Student: The site on this bacterial ASCH domain-containing protein has a loop tyrosine that several residues of our 64-residue minibinder gather around. Here is the target: MKKQVLYLTVSRYWFDLIAQGIKKSDFRDMSVYWYRKLWNDIGDPRHYDEVVIRNGYSAISPTIRLEYEGVKLTHAQTMVNYPDGTILIPGSSYRIGLGNILEIKNWHGPLIHPKKKRPVFLKDIVRK

And the starting binder: DDFLDNPTEENLEEFLELAAFDPYYKPSKSAKKFLKAYKKVKKKNKGKKTEKEIIRIAKKIAKQ

Backbone model:
Amino acid sequence: MKKQVLYLTVSRYWFDLIAQGIKKSDFRDMSVYWYRKLWNDIGDPRHYDEVVIRNGYSAISPTIRLEYEGVKLTHAQTMVNYPDGTILIPGSSYRIGLGNILEIKNWHGPLIHPKKKRPVFLKDIVRK
Amino acid sequence: DDFLDNPTEENLEEFLELAAFDPYYKPSKSAKKFLKAYKKVKKKNKGKKTEKEIIRIAKKIAKQ
């Protein structure tokens, strides 16, 4: 049986949160690219069985394989709380649902003390 | 950053978004060179070259 897999690449910070089960959603800008990946030609959500989160683009990059839990359109600003801070997700984003973790490859645990960059609030970026 | 090891059109679209909007994404020195070259080559050749050609040119510039 051939599974349909959505591939997503994230920075190490988000990767570590997903791998620990802390982050259960991935947010993407409402671009033509993501629309076409997440929605079919008649406007229905595309079917995916699994999502693979990558921390890089190479064959040896860390990956997390998870059950895919669909996509939703966020209609209002959402505040998401993480252990080292809160970020603001604008109301014009796609929210990709991340289900149960099925497999983790090439991950050696989270960074203990990542050098922190101040979160960028996406509300000022979305209109570009 | 290993984008240049696998610079497909699909990976490029996601890479551009990460570089622009993820505050925790830190592209490598060579990936930054590629980003600058890609934007310049694409602007200069809009409608004149395919995305594959633009990527090839930008990768060559980034390796100089």

What else lies around that tyrosine?

Tutor: Besides Y57, the target offers strand residues T9 and R28, and helical Y13, W14, Y33, W34 and K37. Nothing here is measured: both the structures and the effects of the changes are computed. Each mutant is compared with the parent, the best binder so far.

Student: Does E13→Q + E14→F give the target a stronger partner than the parent?

Tutor: No, a far weaker one is predicted, with no reliable placement on the target. In the parent's first helix, E13 rests against target Y33, while E14 hydrogen-bonds to T9 and forms salt bridges with R28 and R54. Phenylalanine can do neither, which probably matters, though the changes aren't separated. The parent stays.

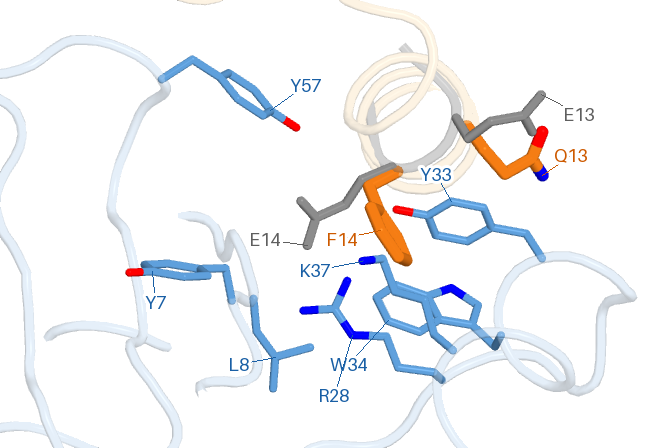
E14→F + E13→Q overlaid on the parent's pose near target R28, Y33 and W34, with old side chains gray, new ones orange and target residues blue. Here and below, any dashes link polar atoms that lie close in one sampled model; the description keeps to bonds found in a majority of the models.

Student: Does E10→D + F15→M + N45→Y improve recognition of the target?

Tutor: Yes, predicted recognition improves greatly, and this becomes the parent. The shorter D10, in a loop, keeps the salt bridge to target K37 and now nestles against Y33. M15 meets target Y57 as phenylalanine did, and position 45, in the second helix, stays off the interface. Binder E14 also gains a hydrogen bond to Y57. No single change can claim the credit.

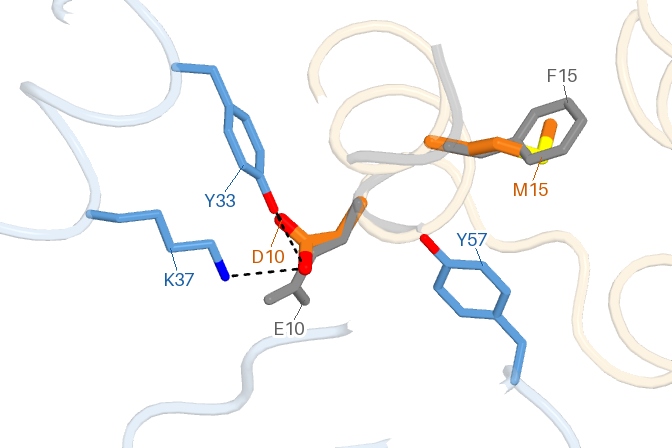
E10→D + F15→M with target Y33, K37 and Y57.

Student: Compare N11→F + Y24→L with the parent: which binds more tightly?

Tutor: The parent, by a wide predicted margin. In the binder's loops, F11 gives up asparagine's hydrogen bond to target R54, and L24 loses tyrosine's contact with Y13 and V120, touching K117 and R118 instead. The binder shifts, and its D2 and F3 lose contacts with Y57. Either change could be responsible.

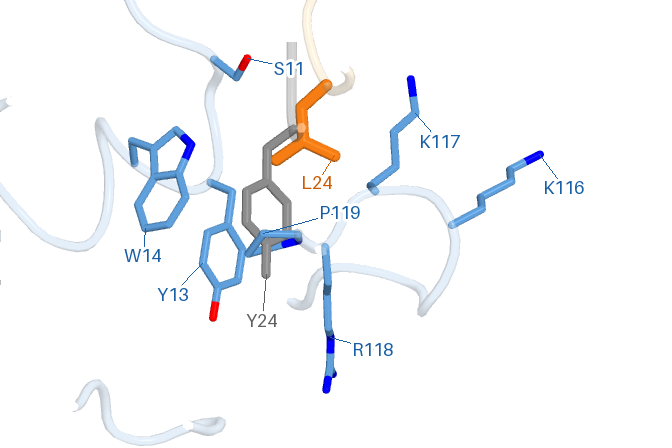
Y24→L among target Y13, W14, K117, R118 and P119.

Student: Is P7→I neutral for binding?

Tutor: No, it's predicted to be beneficial, and we keep it. The loop proline has no lasting target contact, whereas isoleucine leans on target Y57. The binder also shifts, with its D2 gaining hydrogen bonds to S58 and the A59 backbone. The benefit may come from covering the aromatic ring or from a loop freed of proline's constraint.

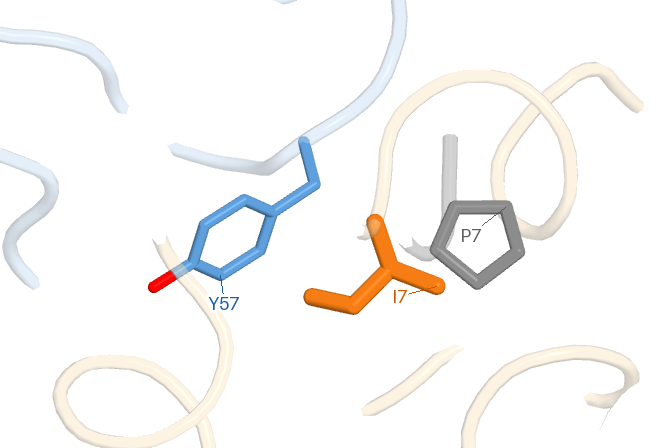
P7→I beside target Y57.

Student: Would M15→F + A19→F make a stronger partner?

Tutor: Yes, a stronger one in the prediction, and it is the new parent. Both positions lie in the first helix. The restored F15 contacts target Y57 just as methionine does, and F19 makes no consistent target contact. Binder F21 picks up K128, while L18 leaves T9 and Y57. These contacts don't really explain the gain.

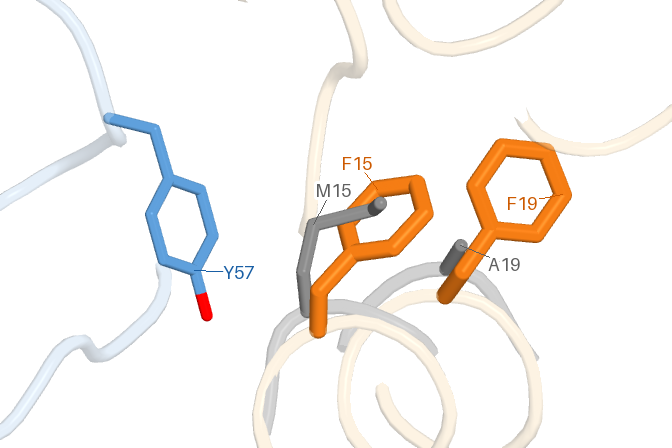
M15→F + A19→F with target Y57.

Student: Is recognition better with E17→R + Y25→F?

Tutor: No, computed recognition worsens sharply, so the parent stands. Binder E17, in the first helix, sits near the like-charged target D29, and arginine turns that into a salt bridge. But the hydrogen bond to W34 disappears, as does binder D10's hold on Y33 and K37. F25, in a loop, settles against S11, which tyrosine only grazes. The new charge pair evidently doesn't make up for what the two changes cost.

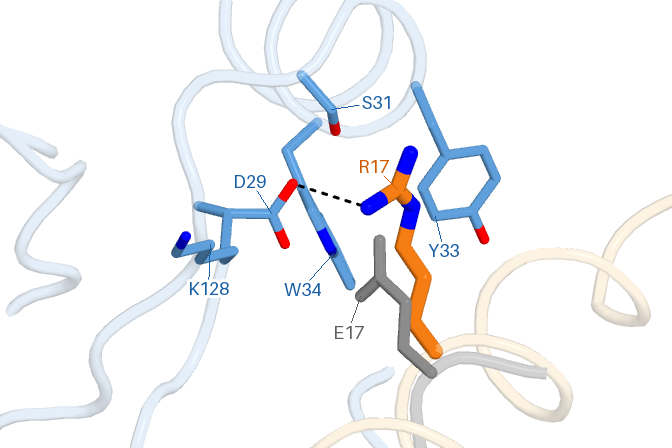
E17→R near target D29, S31, Y33 and W34.

Student: Between E13→R + E14→L + F21→M and the parent, which holds on more tightly?

Tutor: The parent is expected to, by far; the mutant finds no trustworthy pose. Leucine cannot reproduce binder E14's hydrogen bonds to target T9 and Y57 or its salt bridge with R28. That is a plausible cause, although the residues touching Y33 and K128 change too.

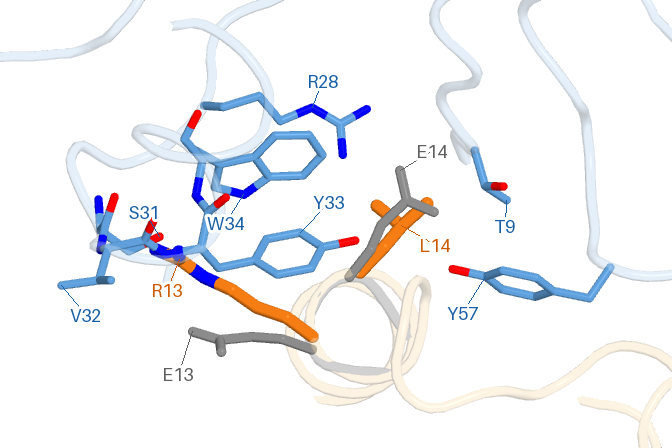
E14→L + E13→R overlaid on the parent's pose near target T9, R28, Y33 and Y57.

Student: Is F21→E + Y24→G a neutral change?

Tutor: Yes, about neutral in the prediction, and we keep the parent. Binder E21 leaves target K128 and sits near the negative D29, while G24 gives up the ring that lay against Y13 and P119. Those contacts appear dispensable, which raises suspicion of N11→F in the earlier pair, though leucine at 24 need not behave like glycine.

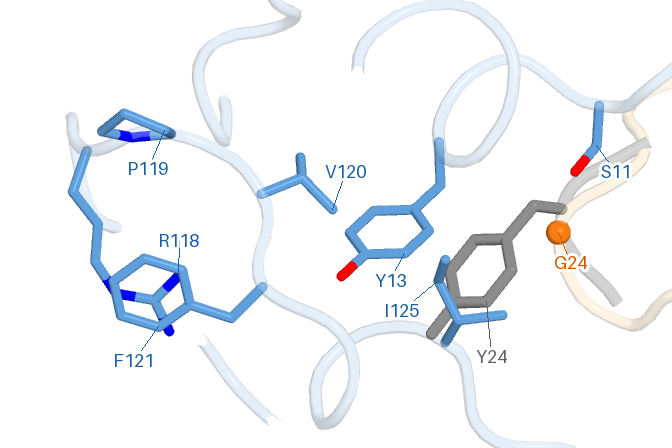
Y24→G near target S11, Y13, P119 and I125.

Student: Does E14→D + F21→K + I55→V give the target a stronger partner?

Tutor: No, a much weaker one is predicted. Binder D14 still reaches target R28 and the T9 backbone, but loses the hydrogen bonds to the T9 side chain and Y57, along with contact with Y33. K21 pairs with D29, and position 55, in the third helix, stays off the interface. Aspartate may simply be too short. The parent remains.

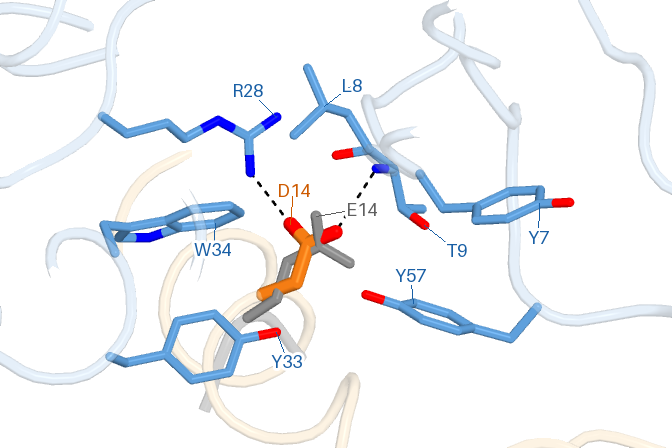
E14→D among target T9, R28, Y33, W34 and Y57.

Student: Does F21→K + L35→A + I55→V improve recognition?

Tutor: No, modelled recognition is essentially unaffected, and the parent stays. K21 again trades target K128 for a salt bridge with D29, and neither 35, in the second helix, nor 55 holds a target contact. Since F21→K and I55→V are tolerated here, E14→D probably caused the previous loss. The right charge at 14 seems insufficient without the reach.

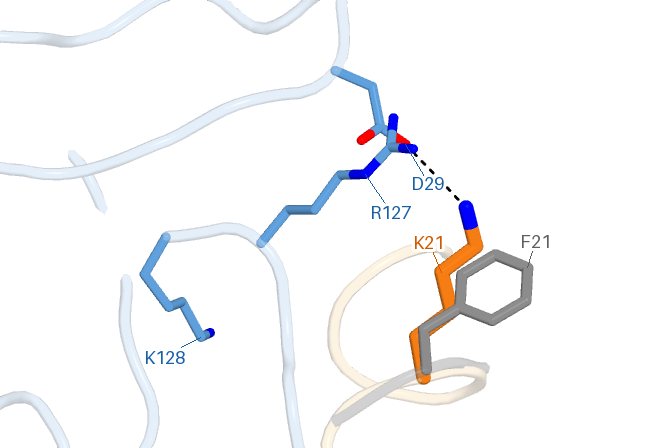
F21→K near target D29, R127 and K128.

Student: Which binds more tightly, D10→Q + E14→R + E17→H or the parent?

Tutor: The parent, by a large predicted margin, and the mutant can't be placed with confidence. It removes the acids that meet target K37, R28 and W34, and it would put a positive charge beside R28. Repulsion is plausible, but the changes can't be disentangled.

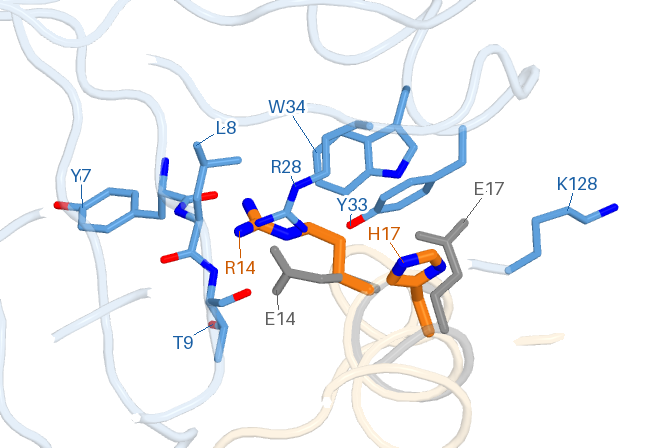
E14→R + E17→H overlaid on the parent's pose near target T9, R28, Y33 and W34.

Student: Is N11→L + E14→M neutral?

Tutor: No, it's predicted to be severely detrimental, again without a dependable pose, so we drop it. Methionine has roughly glutamate's reach but no carboxylate for target T9, R28 and Y57, suggesting that length alone isn't enough either. Replacing binder N11, which lies against Y57, may contribute.

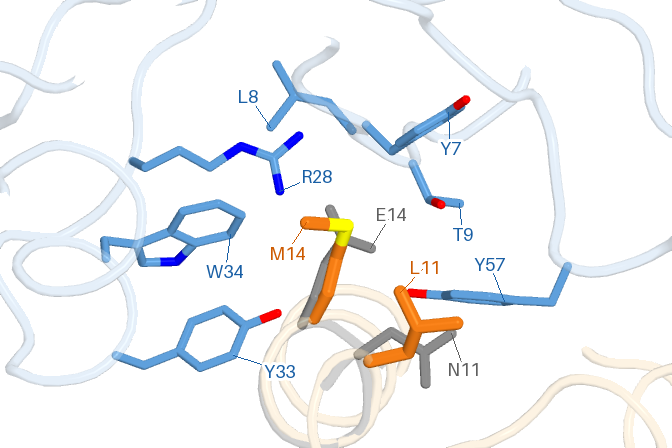
E14→M + N11→L overlaid on the parent's pose near target T9, R28 and Y57.

Student: Is F3→Y + E13→Q + F21→L a stronger partner than the parent?

Tutor: No, a weaker one by prediction, and the parent holds. Y3, in the opening loop, only brushes target Y57, where phenylalanine sits snugly. Q13 still meets Y33, and L21 leaves K128. The binder shifts, and its D2 loses S58 and A59, so I suspect the disturbed loop. Because this mutant carries E13→Q and still docks, E14→F looks the likelier problem in our first pair.

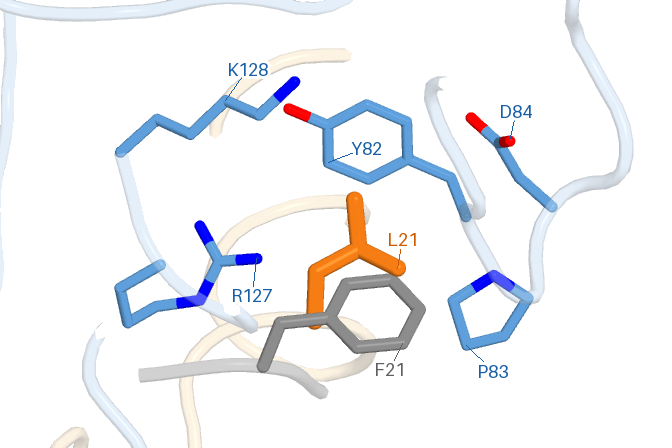
F21→L near target R127 and K128.

Student: Does E13→D confer better recognition?

Tutor: No, predicted recognition is about the same, so it isn't carried forward. The shorter acid still rests on target Y33, and binder F21 loses K128 at no evident cost. Position 13 seems less particular about length than its neighbor at 14.

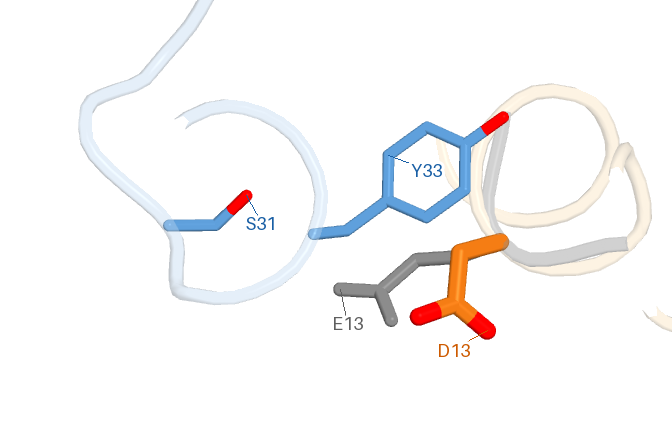
E13→D beside target S31 and Y33.

Student: Compare D2→T + D10→E with the parent: which is tighter?

Tutor: The parent is computed to be tighter. Binder T2 preserves the hydrogen bonds to target S58 and the A59 backbone, but E10 loses both the salt bridge and the backbone hydrogen bond to K37. That could explain the drop, though glutamate does reach K37 in the starting design, and neither change is isolated.

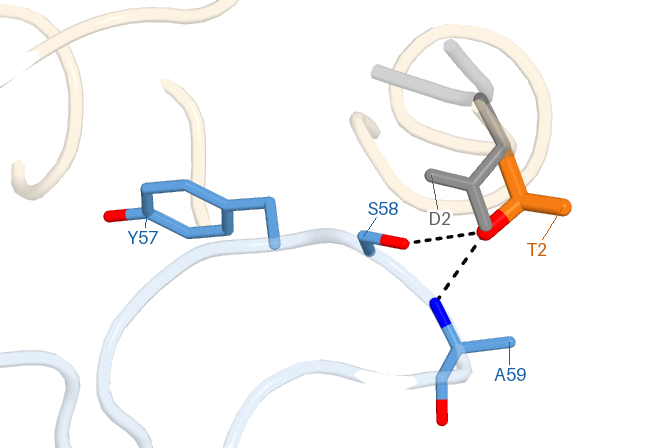
D2→T beside target Y57, S58 and A59.

Student: Is D2→H neutral as far as binding goes?

Tutor: No, it's predicted to be detrimental, and the parent stays. Histidine lies against target S58 and A59 but makes neither of aspartate's hydrogen bonds, so touching this loop seems a poor substitute for bonding to it. Since threonine keeps those bonds and its mutant also slips, aspartate's charge may matter as well.

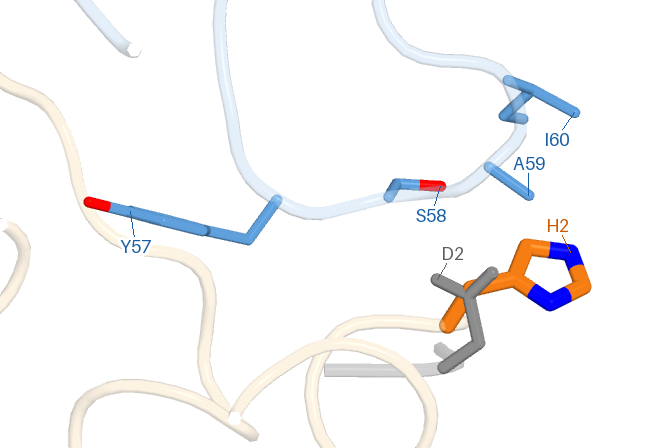
D2→H near target Y57, S58, A59 and I60.

Student: Which design comes out best overall?

Tutor: The current parent, with a confidently modelled interface and far better predicted binding than the start. It carries P7→I + E10→D + A19→F + N45→Y, with position 15 back to phenylalanine. In this model, I7 no longer shows a steady contact with target Y57. The sequence is: DDFLDNITEDNLEEFLELFAFDPYYKPSKSAKKFLKAYKKVKKKYKGKKTEKEIIRIAKKIAKQ

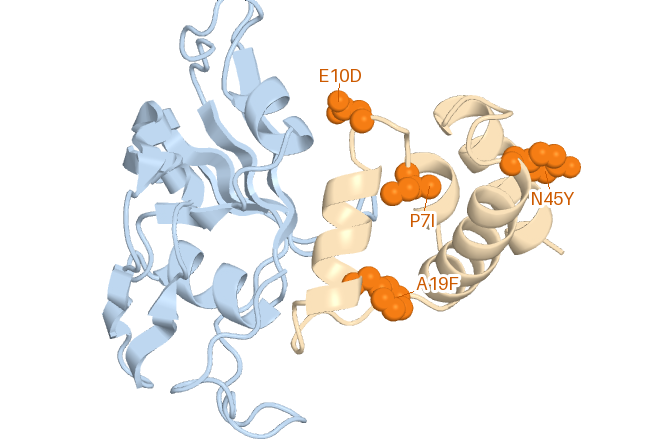
The final complex, with the target pale blue, the binder pale orange and side chains that differ from the start as orange spheres.

Student: So what does this target want from a binder?

Tutor: Above all, the predictions favor glutamate at binder position 14, with the charge to pair with target R28 and the length to bond to T9 and Y57. Every mutant replacing it fares far worse, though each has other changes too. They also favor aspartate at 2 for target S58 and A59, and aspartate at 10 for K37. Around Y57, the preferred binder has F3, N11 and F15, with isoleucine rather than proline at 7. E17, bonded to target W34, seems worth keeping, while 13, 21 and 24 tolerate some substitutions.

The predictions argue against hydrophobic, positive or shortened side chains at 14, and against histidine at 2. They give no reason to chase a salt bridge with target D29, since no mutant that makes one improves on its parent.